Designing a nanobody against an Omp19 domain-containing protein

The target is the alkaline proteinase inhibitor/outer membrane lipoprotein Omp19 domain-containing protein from Hyphomicrobiales.

Target sequence: MSVARLLRTCFIQAPLIPFAMLAALSAEPAGADEPLAKVIADGKPWEMFVVKRRASNILVFRPDGGGTISDGLASIHPTWRAVPGGICVRPKPGDAERCLDLARTKDGIAASQNGRTVWVLKR

Starting nanobody, numbered sequentially: QVQLQESGGGLVQAGGSLRLSCAASGSLSNAAKVGWYRQAPGKQRELVAHSVLGRTINYADSVKGRFTISRDNAKNTVYLQMNSLKPEDTAVYYCNAILENRGGNLNTYWGQGTQVTVSS

All structures and binding outcomes here are computed predictions, not laboratory measurements.

1. Q: The binder's T108, in CDR3, grazes target S70, G72 and S75. What happens to predicted binding with T108D?
A: It deteriorates sharply. Aspartate grazes the same residues, but binder N96 loses its hydrogen bond to the target's G72 backbone. A negative charge may be unwelcome beside this loop, which contains the acidic D71.

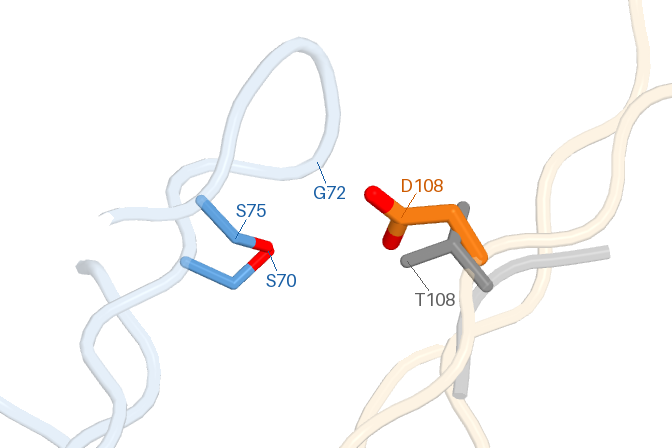
T108D beside target S70, G72 and S75, with the old side chain gray, the new one orange and target residues blue. These views use one predicted model apiece and draw its polar contacts as dashes; the text follows the consensus of the predictions, so the two can differ.

2. Q: The binder's T56, in CDR2, rests against target E47 and hydrogen-bonds to it. Does T56A enhance predicted binding?
A: No, it reduces it. Alanine still touches E47 but has no hydroxyl to donate, which probably explains the decline. Binder R55 gains a hydrogen bond to the target's K122 backbone, while binder N96 loses its bond to target G72.

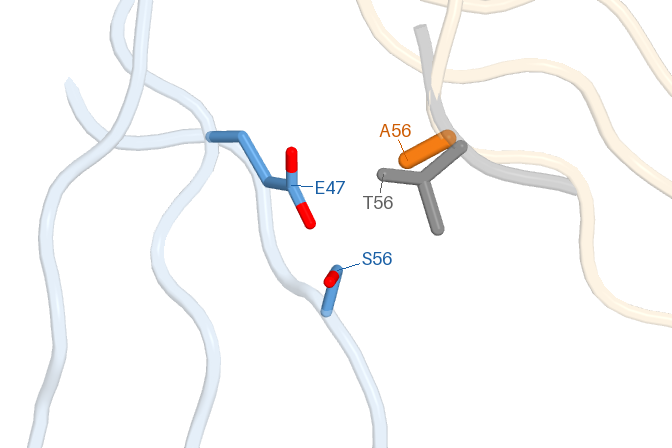
T56A with target E47 and S56.

3. Q: The binder's V52, in CDR2, lies against target E47. Does V52F reduce predicted affinity?
A: Yes, it does. The ring adds contact with target S56 and I58, but binder Y37, R45 and L53 lose their packing with target G72, L73 and E47, respectively. The extra bulk seems to push other parts of the interface apart.

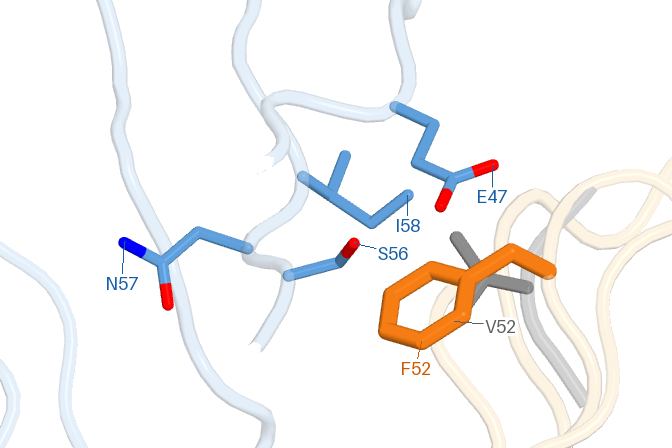
V52F with target E47, S56, N57 and I58.

4. Q: In the binder's CDR3, G103 brushes target R62, and G104 brushes target G43, V60 and R62. Is the G103Q, G104R variant predicted to bind more tightly or more loosely than the current lead?
A: More loosely. Neither new side chain finds a lasting partner. The loop may need glycine's flexibility, though the two replacements cannot be judged separately here.

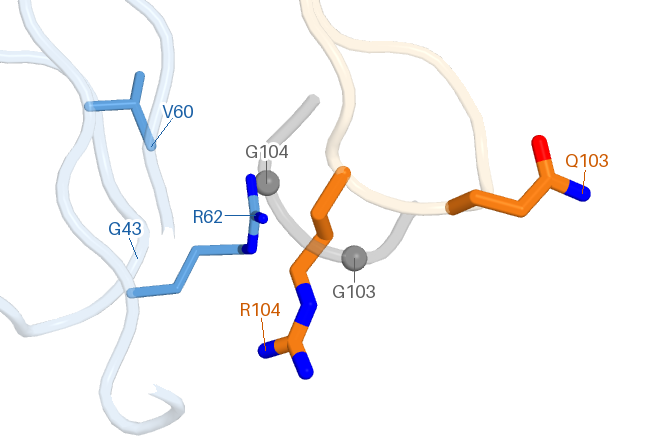
G103Q and G104R near target G43, V60 and R62.

5. Q: The binder's L106, in CDR3, sits on target I58, V60 and T68. Does L106D disrupt the modelled association?
A: Yes, severely, and no reliable bound arrangement emerges. This strand surface is largely nonpolar, so a carboxylate would probably give up water without gaining a partner.

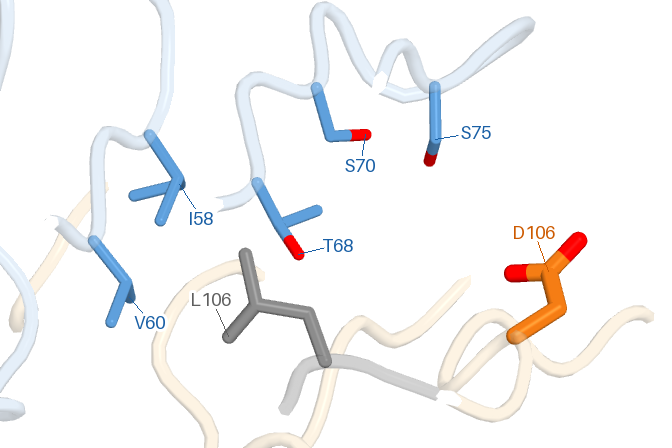
L106D laid onto the earlier design's pose, with target I58, V60, T68, S70 and S75.

6. Q: The binder's K33, in CDR1, leans on target I58. Is the target expected to be bound less tightly after K33Q?
A: No, more tightly, and this variant becomes the current lead. Glutamine keeps the I58 contact, although binder Y37 loses its hydrogen bond to the target's D71 backbone. The contacts do not explain the gain, but a neutral side chain may be easier to bury beside isoleucine.

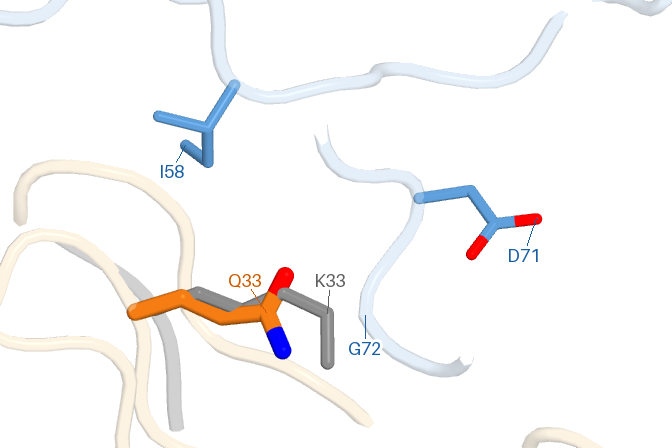
K33Q with target I58, D71 and G72.

7. Q: The binder's L53, in CDR2, nestles against target P45, W46 and E47, while its L106 covers target I58, V60 and T68. What happens to predicted binding with L53W and L106F?
A: It deteriorates sharply, and the binder cannot be placed with any certainty. Both positions stay hydrophobic, so size or shape is the likely problem, at either or both.

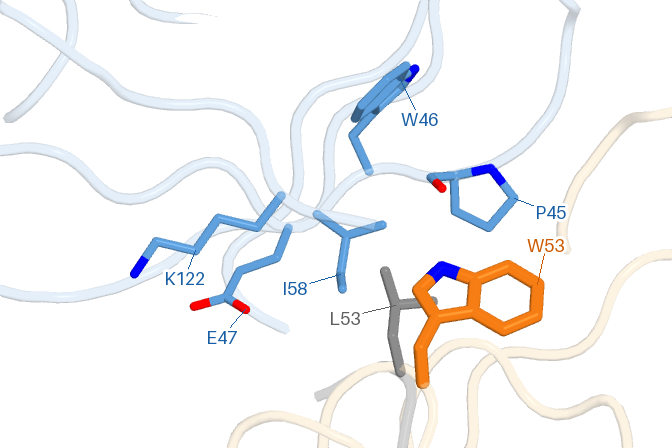
L53W with target P45, W46, E47, I58 and K122.

8. Q: The binder's N58, in CDR2, just reaches target S56, and its L106 rests on target I58, V60 and T68. Do N58R and L106Y enhance predicted binding?
A: Yes, and both enter the current lead. Tyrosine lies on target P45 and V60, while arginine only skims target A55. Binder R55 loses its hydrogen bond to the target's R123 backbone, and binder E100 leaves target P45. The contacts neither explain the gain nor assign it to one replacement, but position 106 can evidently hold a ring.

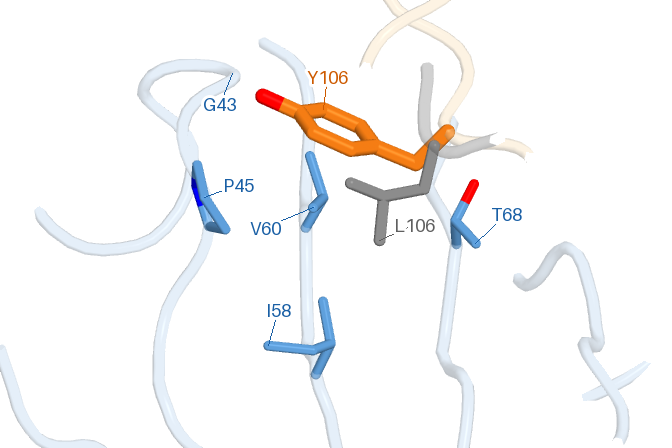
L106Y with target G43, P45, I58, V60 and T68.

9. Q: The binder's R55, in CDR2, forms a salt bridge with target E47 and rests against target R123, while its G104 grazes target R62. Do R55K and G104R reduce predicted affinity?
A: No, it stays about level, and the current lead is unchanged. Lysine trades the salt bridge for a hydrogen bond to the R123 backbone, and the arginine at 104 still only grazes R62. Binder R58 now pairs with target E47, touches target F49 and hydrogen-bonds to target S56, which may compensate.

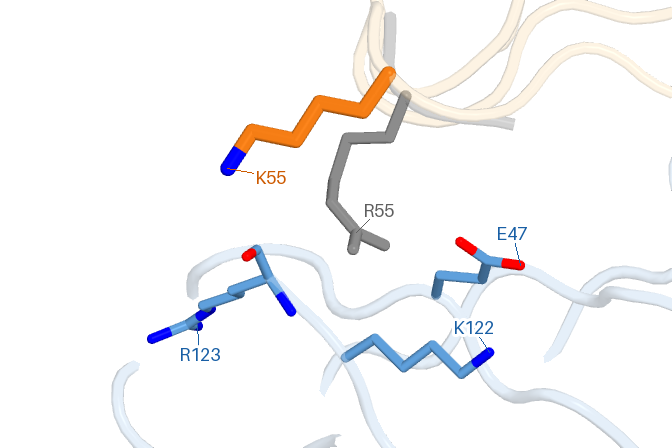
R55K with target E47, K122 and R123.

10. Q: The binder's R55 still pairs with target E47 and touches target R123. Is the R55Y variant predicted to be a tighter or a looser binder?
A: Looser. Tyrosine keeps the R123 contact but has neither the salt bridge nor the backbone hydrogen bond that lysine makes. Binder Q33 also leaves target I58. Position 55 seems to suit a flexible, positive side chain.

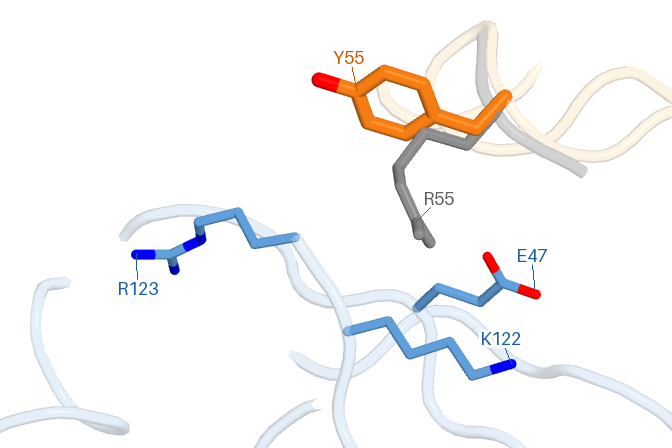
R55Y with target E47, K122 and R123.

11. Q: The binder's L53 now touches target P45, W46, E47 and I58, and its Y106 touches target P45 and V60. Do L53H and Y106F disrupt the modelled association?
A: Yes, severely, leaving no dependable model of the complex. A polar ring may fit poorly in leucine's largely nonpolar site. Phenylalanine at 106 is again paired with a change at 53, so its own effect remains unknown.

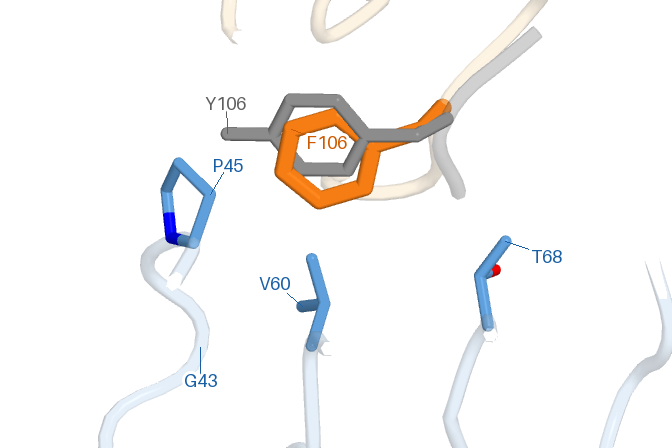
Y106F laid onto the earlier design's pose, with target G43, P45, V60 and T68.

12. Q: The binder's V52 contacts target E47 and I58, and its R58 skims target A55. Is the target expected to be bound less tightly after V52T and R58L?
A: Yes, less tightly. Threonine keeps valine's contacts, while leucine makes no persistent ones. A hydroxyl beside target I58 could be costly, as could losing a polar side chain within reach of target E47.

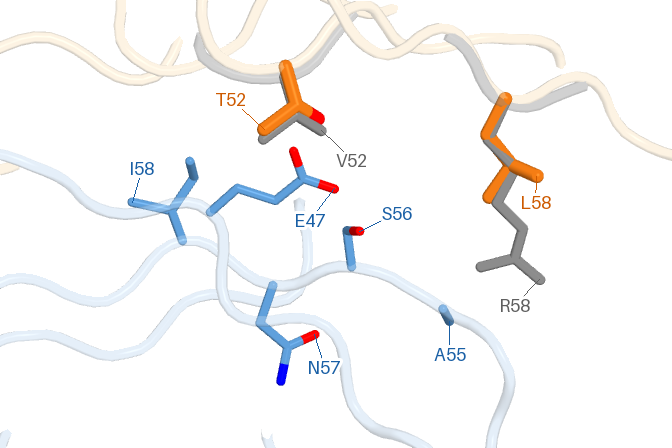
V52T and R58L with target E47, A55, S56, N57 and I58.

13. Q: The binder's L53 lies against target P45, W46, E47 and I58, and its Y106 against target P45 and V60. What happens to predicted binding with L53P and Y106N?
A: It falls steeply, with no trustworthy placement of the binder. Proline may distort CDR2, and asparagine offers little nonpolar surface to target V60. Either could be responsible.

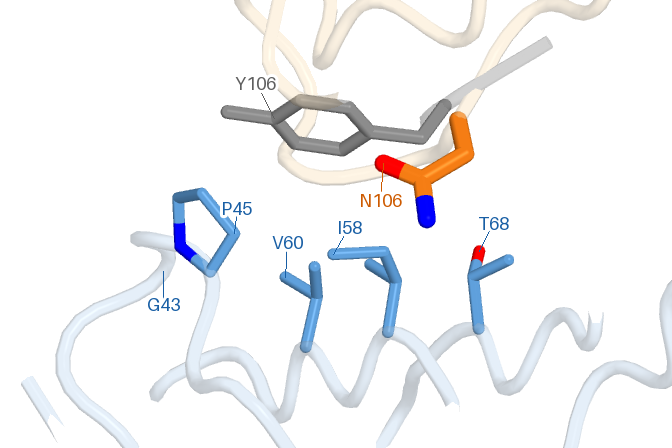
Y106N laid onto the earlier design's pose, with target G43, P45, I58, V60 and T68.

14. Q: The binder's R58 brushes target A55, and its N105, in CDR3, hydrogen-bonds to target R62. Do R58Y and N105D enhance predicted binding?
A: No, it is essentially unaltered, and neither is kept. Tyrosine hydrogen-bonds to target E47 and S56 and lies against target A55 and S56, while aspartate forms a salt bridge with R62. These exposed polar contacts may only repay the cost of displacing water.

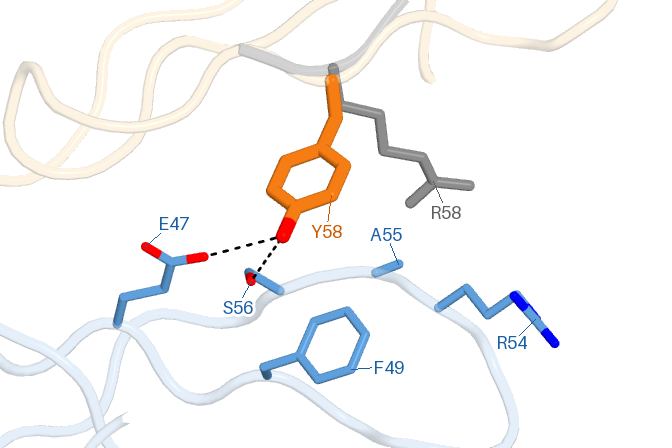
R58Y with target E47, F49, R54, A55 and S56.

15. Q: The binder's A32, in CDR1, fits against target P45 and I58, while its R55 pairs with target E47 and touches target R123. Do A32V and R55K reduce predicted affinity?
A: Yes, greatly. Valine touches the same residues as alanine, and lysine again swaps the salt bridge for the R123 backbone bond. Since R55K is tolerated in trial 9, crowding by valine is the likelier cause, though the contacts do not show it.

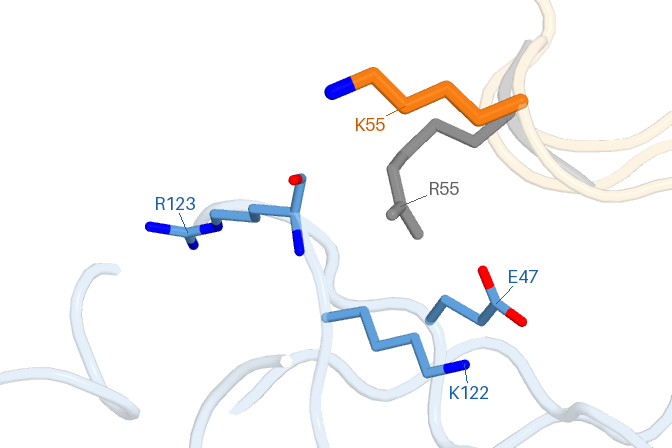
R55K with target E47, K122 and R123.

16. Q: The binder's R55 engages target E47 and R123, and its Y106 covers target P45 and V60. Is the R55K, Y106L variant predicted to be a tighter or a looser binder?
A: Tighter, and it becomes the current lead. Lysine hydrogen-bonds to the R123 backbone, and leucine returns to target I58, V60 and T68. Binder Y37 regains its bond to the target's D71 backbone, and binder H50 and L53 reach target S56 and R123, respectively. The pair may seat the whole binder better, but neither replacement earns the credit alone.

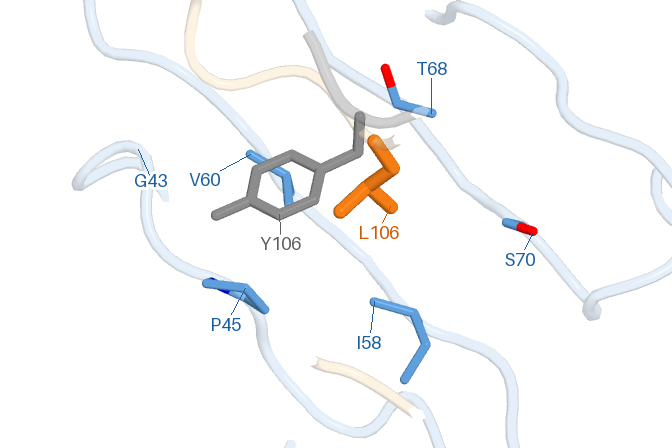
Y106L with target G43, P45, I58, V60, T68 and S70.

17. Q: The binder's T56 touches and hydrogen-bonds to target E47, and its N96, in CDR3, hydrogen-bonds to the target's G72 backbone. Do T56N and N96L disrupt the modelled association?
A: Yes, severely. Asparagine at 56 preserves the E47 contacts, but leucine at 96 can only rest against G72. Binder Y37 loses contact with G72, while binder V52 gains contact with target I58. The lost backbone bond is the likelier cause, although neither replacement is tested alone.

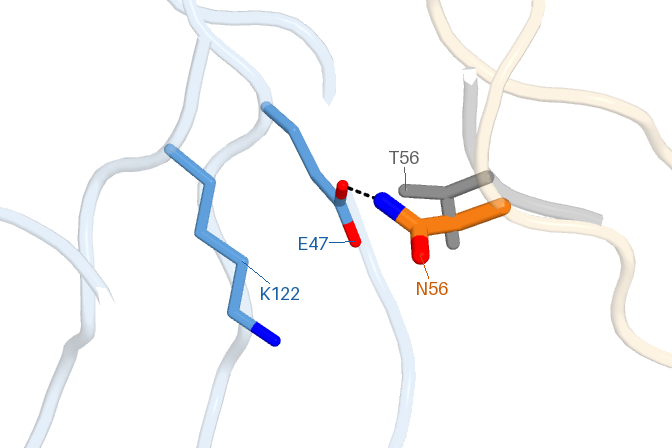
T56N with target E47 and K122.

The best design comes from trial 16. It differs from the start by K33Q, R55K and N58R, and is predicted to bind far better.

Final sequence: QVQLQESGGGLVQAGGSLRLSCAASGSLSNAAQVGWYRQAPGKQRELVAHSVLGKTIRYADSVKGRFTISRDNAKNTVYLQMNSLKPEDTAVYYCNAILENRGGNLNTYWGQGTQVTVSS

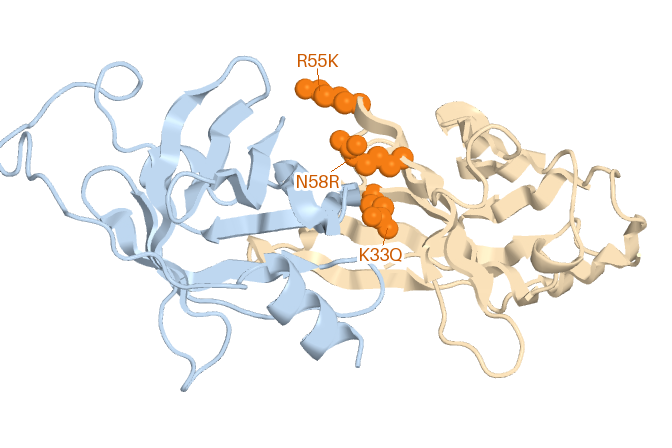
The final complex, with the target pale blue, the binder pale orange and side chains that differ from the start as orange spheres.

What does this target want from a binder? The predictions favor closely fitting nonpolar side chains over its P45, W46, I58 and V60 surface: alanine at binder position 32, valine at 52, leucine at 53 and leucine at 106, where tyrosine is also accommodated. Neutral glutamine is preferred to lysine at 33.

Around this core, they favor polar partners. In the final model, binder T56 hydrogen-bonds to target E47, and binder R58 forms a salt bridge with it, despite lying near the target's positive K122. Binder K55 bonds to the target's R123 backbone, while binder N105 and D61 engage target R62 and R54, respectively. The target's D71 to L73 loop is held by backbone hydrogen bonds from binder Y37 and N96 and by packing from binder Y37, R45 and W110.

The predictions disfavor aspartate at binder positions 106 and 108, aromatic rings at 52 and 55, and losing the hydrogen bond at 56. On the weaker evidence of paired replacements, they also argue against enlarging A32, replacing L53, making N96 nonpolar or changing G103 and G104 together.